User: The target is a YhcN/YlaJ family sporulation lipoprotein from Bacillaceae: MLKFKADRVEELDEVNGATVLVTDHKAYAAVDLKNGTEVNDDLKNKIEEKVKESDTSVGKVYVSEDPDFSTQMKDYADRIKAGEPAEGFFDEFSDAVRRVFPSA
The starting minibinder is: SLDQEAVFVLANVDIHAEKLGAPDIARLARQTGKSPSVAERIRRLRSFVPKLERHARRTGDEDFALSAEDLRRLLREMEAQ
Where do they meet?

Expert: Binder helix 1 lies along a hydrophobic patch formed by target Leu2, Phe89, Phe90, Phe93 and Val97, with Arg98 at its edge. Helix 4 meets target Asp24, His25 and Lys26. No binder here has been made or assayed; all structures and binding effects are computed.

User: What do binder mutations F8L, F64L and E77R do? Phe8 touches target Leu2, Leu21, Thr23, Tyr28 and Phe93; the others have no steady contact.

Expert: The modelled interface improves greatly, making this the baseline. Leu8 keeps target Leu2, Thr23 and Phe93, while binder Asn12 trades its hydrogen bond to target Lys26 for one to Thr23. A smaller side chain may seat helix 1 better, though the other mutations could contribute.

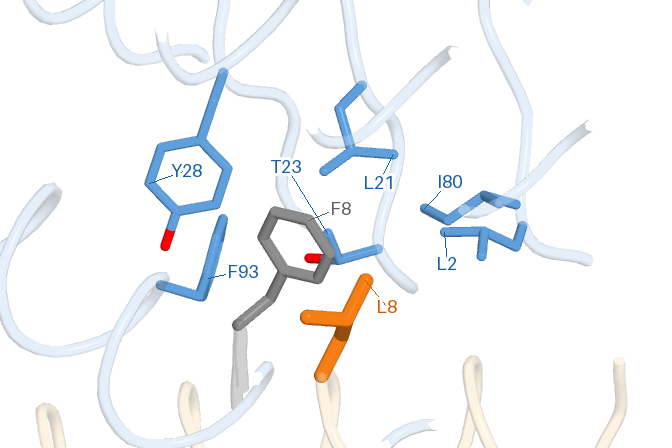
F8L near target Leu2, Thr23 and Phe93, with the old side chain gray, the new orange and target residues blue. Each close-up shows one of several predicted models, with close polar atoms joined by dashes; the text counts only contacts that most of the models share.

User: And A11Y with E18M? Ala11 touches target Phe90 and Phe93; Glu18 forms a salt bridge with target Arg98.

Expert: The pair is predicted to be severely damaging, leaving no reliable placement. Tyrosine may not fit alanine's space, and methionine cannot form the salt bridge.

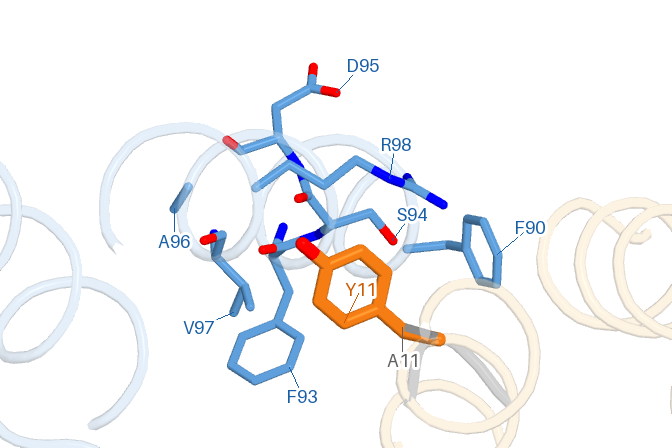
A11Y overlaid on the baseline pose, near target Phe90, Phe93 and Ser94.

User: What about V9I, D14Y and D24E? Val9 touches target Asp24, Asp14 meets target Phe90 and Arg98, and the binder's own Asp24 has no steady contact.

Expert: This design comes out ahead in the prediction and becomes the baseline. Tyr14 lies against target Phe90 and Ser94, Ile9 grazes target Thr23 and Asp24, and Glu24 stays clear. Aromatic packing may outweigh the lost salt bridge to Arg98.

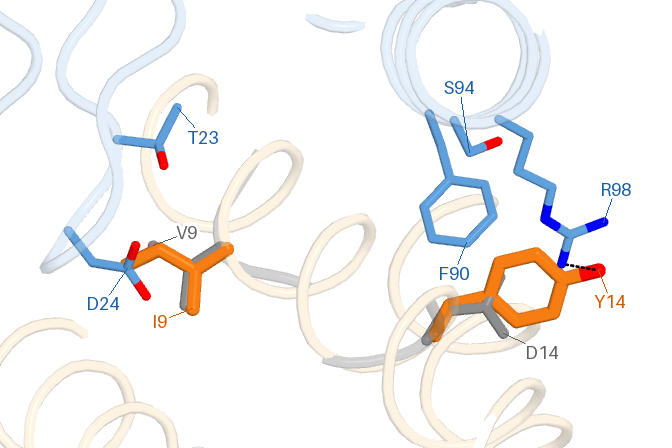
D14Y and V9I near target Thr23, Asp24, Phe90 and Ser94.

User: E5M, G33Y and R41W? Glu5 touches target Met1 and Leu2, hydrogen bonding to Met1's backbone. Gly33 and Arg41 skim target Phe90 and Ala86, respectively.

Expert: The modelled interface deteriorates. Met5 loses the hydrogen bond and Trp41 makes no steady contact. Tyr33 reaches target Glu87 and Phe90, but may displace binder Lys34, which leaves Phe90.

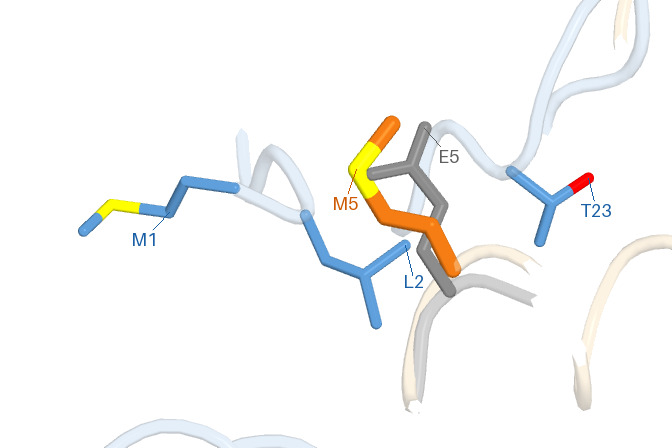
E5M near target Met1, Leu2 and Thr23.

User: I9K, E18R and R30N? Ile9 grazes target Thr23 and Asp24, Glu18 pairs with target Arg98, and Arg30 touches target Phe90.

Expert: These are predicted to be strongly deleterious. Lys9 gains a salt bridge to Asp24 and Asn30 keeps Phe90, but Arg18 puts positive charge beside Arg98, where repulsion likely outweighs the gain.

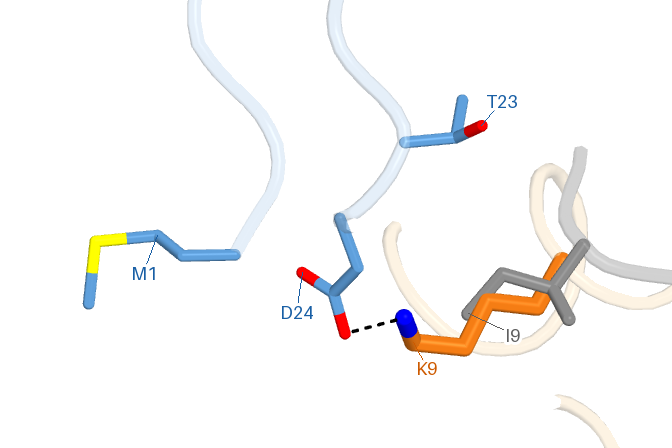
I9K near target Met1, Thr23 and Asp24.

User: How about E5K, K34M and D63H? Glu5 holds target Met1 and Leu2; Lys34 and Asp63 form salt bridges with target Asp91 and Lys26, respectively.

Expert: The design falls far behind in the prediction. Lys5 keeps the old contacts, but Met34 only rests against target Phe90 and Asp91, and His63 disengages. Losing both salt bridges is the likely cost.

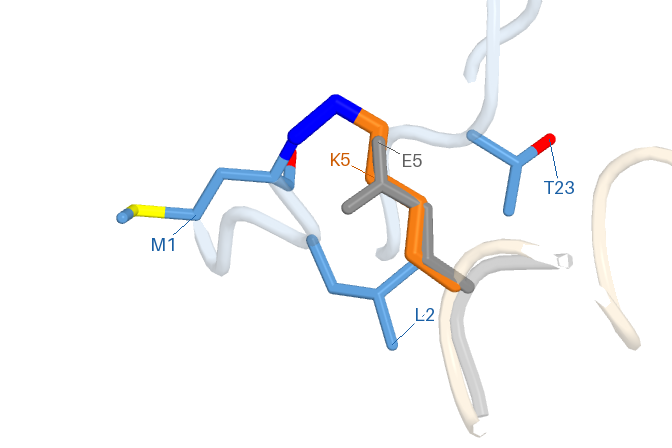
E5K near target Met1, Leu2 and Thr23.

User: Y14L, I15T and G33P? Tyr14 covers target Phe90 and Ser94, Ile15 meets target Ser94, Val97 and Arg98, and Gly33 skims Phe90.

Expert: The modelled interface deteriorates sharply, and the binder's position becomes uncertain. Leucine and threonine probably cover less of the patch, while proline may distort helix 2.

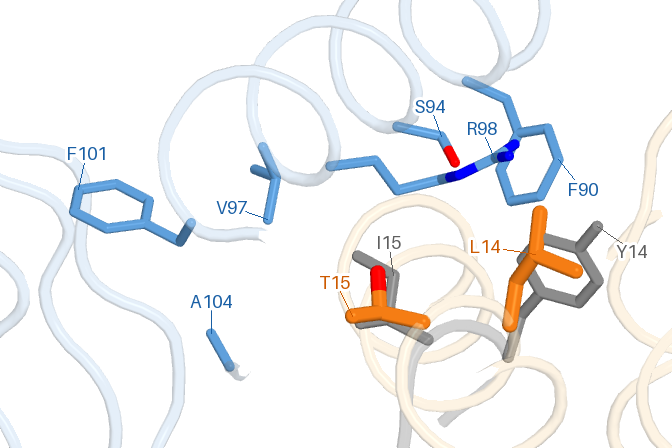
I15T and Y14L near target Phe90, Ser94, Val97 and Arg98.

User: What of V7Q and K19E? Val7 touches target Ala86, Phe89 and Phe90. Lys19 touches target Ser103 and Ala104, hydrogen bonding to Ser103's backbone.

Expert: Together they are predicted to be very damaging. Gln7 hydrogen bonds to the backbone of Ala86 and Phe90, yet a polar group may suit this aromatic surface poorly. Glu19 loses Ser103 and may be repelled by the target's terminal carboxylate.

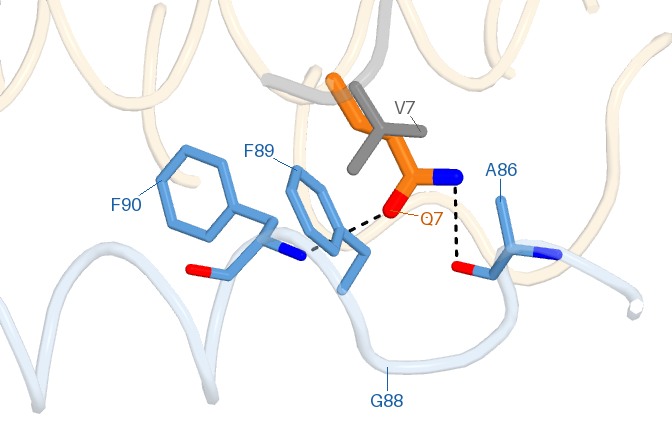
V7Q near target Ala86, Phe89 and Phe90.

User: N12D, I15V and A29T? Asn12 hydrogen bonds to target Thr23 and Tyr28, Ile15 meets target Ser94, Val97 and Arg98, and Ala29 brushes target Phe90.

Expert: This comes out well behind in the prediction, without a dependable binding mode. Aspartate lacks asparagine's hydrogen bond donor and valine shortens the hydrophobic reach; either could matter.

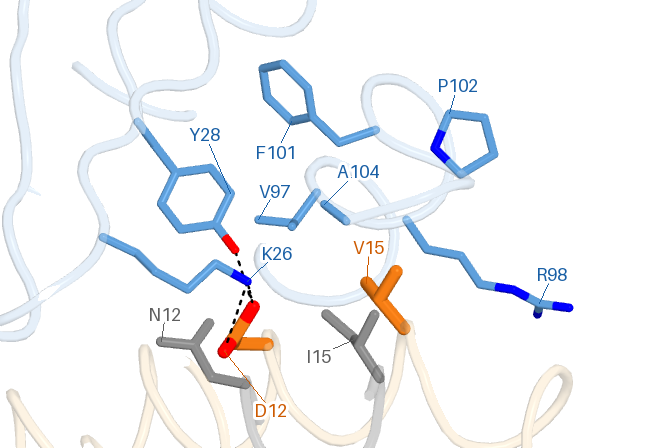
I15V and N12D near target Lys26, Tyr28, Val97 and Arg98.

User: And I15V with A11R and A29L? Ile15 sits as before; Ala11 touches target Phe90 and Ala29 brushes it.

Expert: The combination is predicted to be highly deleterious, and no trustworthy complex emerges. Like tyrosine earlier, arginine may be too large for position 11.

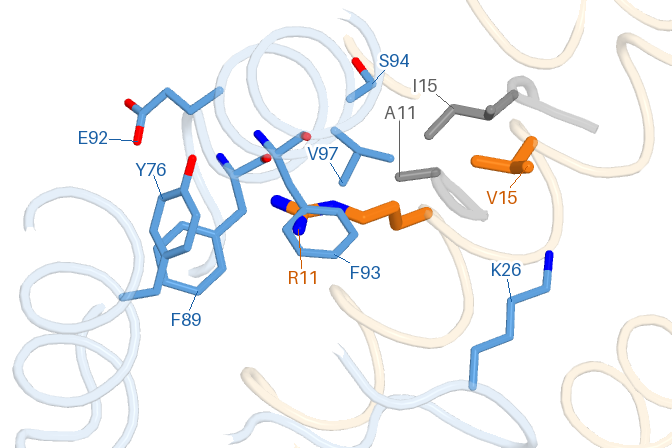
I15V and A11R overlaid on the baseline pose, near target Phe93, Ser94 and Val97.

User: What if I15V comes with G33E and D70E? Ile15 is unchanged, Gly33 skims target Phe90, and Asp70 lies near the like-charged target Asp24.

Expert: The modelled interface deteriorates, though less steeply. Val15 loses target Val97, suggesting that isoleucine's extra carbon matters. Glu33 touches Phe90, and Glu70 still faces Asp24's negative charge.

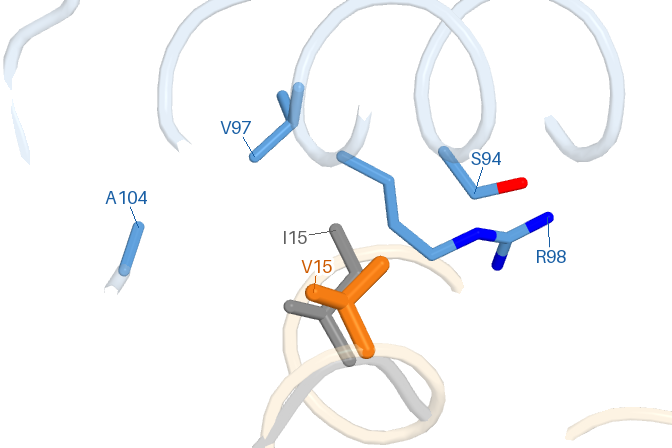
I15V near target Ser94, Val97 and Arg98.

User: E5L and N12V? Glu5 holds target Met1 and Leu2; Asn12 hydrogen bonds to target Thr23 and Tyr28.

Expert: The prediction puts this far behind. Leu5 touches Met1 and Thr23, Val12 merely leans on Tyr28, and binder Leu8 loses Leu2 and Thr23. The missing hydrogen bonds probably helped align helix 1.

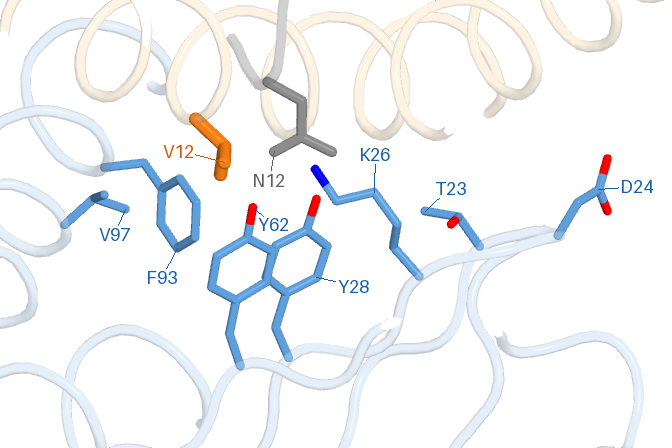
N12V near target Thr23, Lys26 and Tyr28.

User: T32V in helix 2 and S37T in a loop? Neither old residue steadily touches the target.

Expert: They are predicted to be beneficial and join the baseline. Neither new residue makes steady contact either, so the contacts do not explain the gain.

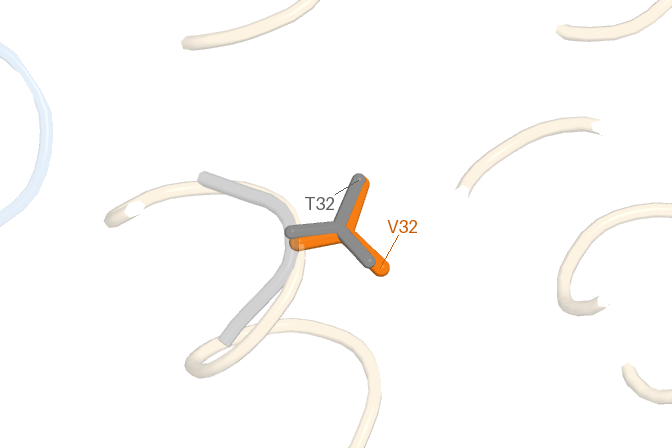
T32V, with no target residue close enough to draw.

User: E5V, Y14E and D63Y? Glu5 touches target Met1 and Leu2, Tyr14 covers target Phe90 and Ser94, and Asp63 pairs with target Lys26.

Expert: The modelled interface deteriorates badly, with no convincing placement. Removing an aromatic contact and a salt bridge together may be too much.

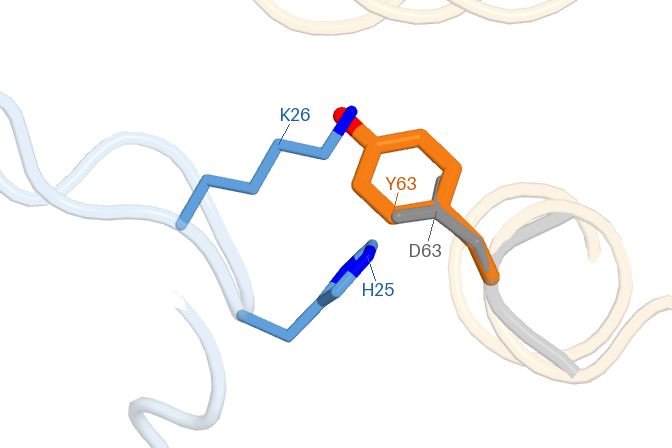
D63Y overlaid on the baseline pose, near target His25 and Lys26.

User: E40A and E69A? Neither glutamate has a steady target contact.

Expert: These are predicted to be neutral, so the baseline stays. The alanines also stay clear, suggesting that these side chains contribute little.

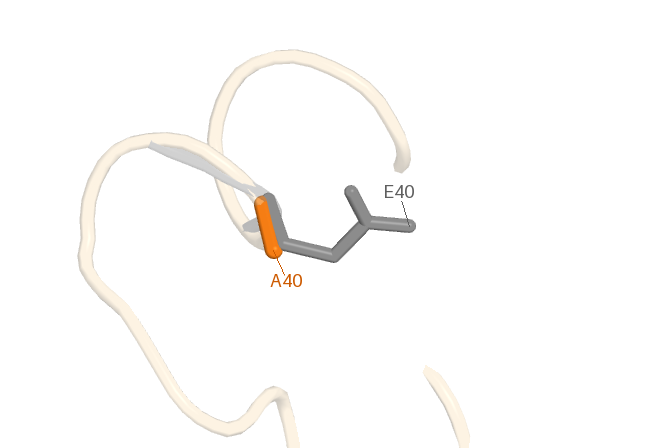
E40A, with no target residue close enough to draw.

User: E18N and S67L? Glu18 pairs with target Arg98; Ser67 grazes target Asp24 and His25.

Expert: The predicted effect is strongly damaging. Asn18 hardly reaches Arg98, Leu67 presses on Asp24, and binder Asp63 loses its salt bridge to target Lys26. Leucine may crowd this polar edge, compounding the lost charge at 18.

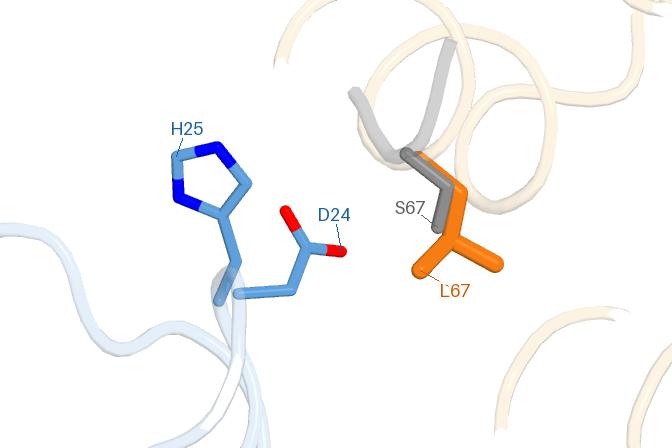
S67L near target Asp24 and His25.

User: I15A, D63E and R73K? Ile15 meets target Ser94, Val97 and Arg98, Asp63 pairs with target Lys26, and Arg73 has no steady contact.

Expert: This design comes out far behind in the prediction. Ala15 loses Ser94, Glu63 switches to target Lys60, and Lys73 skims target Asp24 and His25. Binder Asn12 loses its hydrogen bonds to target Thr23 and Asp24, suggesting a shifted fit.

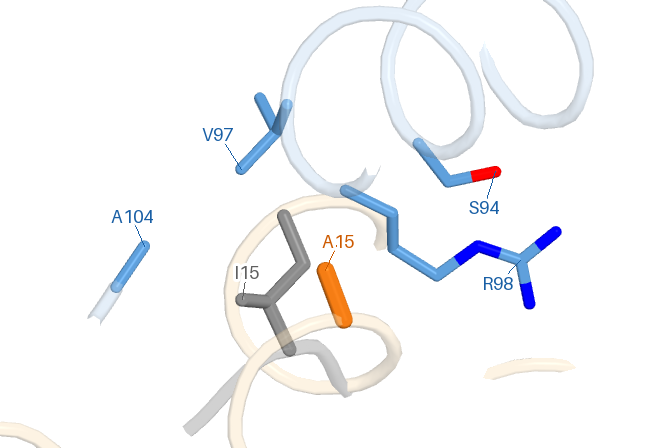
I15A near target Ser94, Val97 and Arg98.

User: Which design is best overall, and what does this target want?

Expert: The best, far ahead of the start in the prediction, carries F8L, V9I, D14Y, D24E, T32V, S37T, F64L and E77R: SLDQEAVLILANVYIHAEKLGAPEIARLARQVGKSPTVAERIRRLRSFVPKLERHARRTGDEDLALSAEDLRRLLRRMEAQ

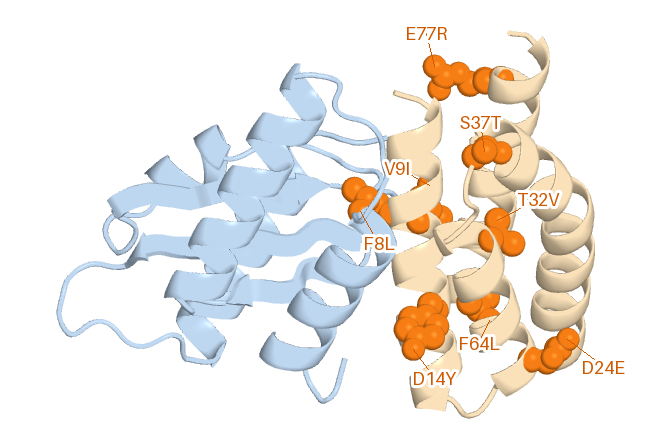
The final complex, target pale blue and binder pale orange, with changed side chains as orange spheres.

Mutations always came in groups, so individual roles remain inferences. The predictions favor a closely fitted hydrophobic face on binder helix 1: Val7 against target Phe89 and Phe90, Leu8 against Leu2 and Phe93, a small Ala11 and an aromatic Tyr14 against Phe90, and Ile15 reaching Val97.

Around it, they favor binder Asn12 hydrogen bonding to target Thr23, Asp24 and Tyr28, and Glu5 beside target Met1. Binder Glu18, Lys34 and Asp63 supply salt bridges to target Arg98, Asp91 and Lys26, respectively. The predictions argue against bulk at binder positions 11 and 67, a polar residue at 7, a shorter one at 15, replacing Asn12 or Asp63, and a neutral or positive residue at 18.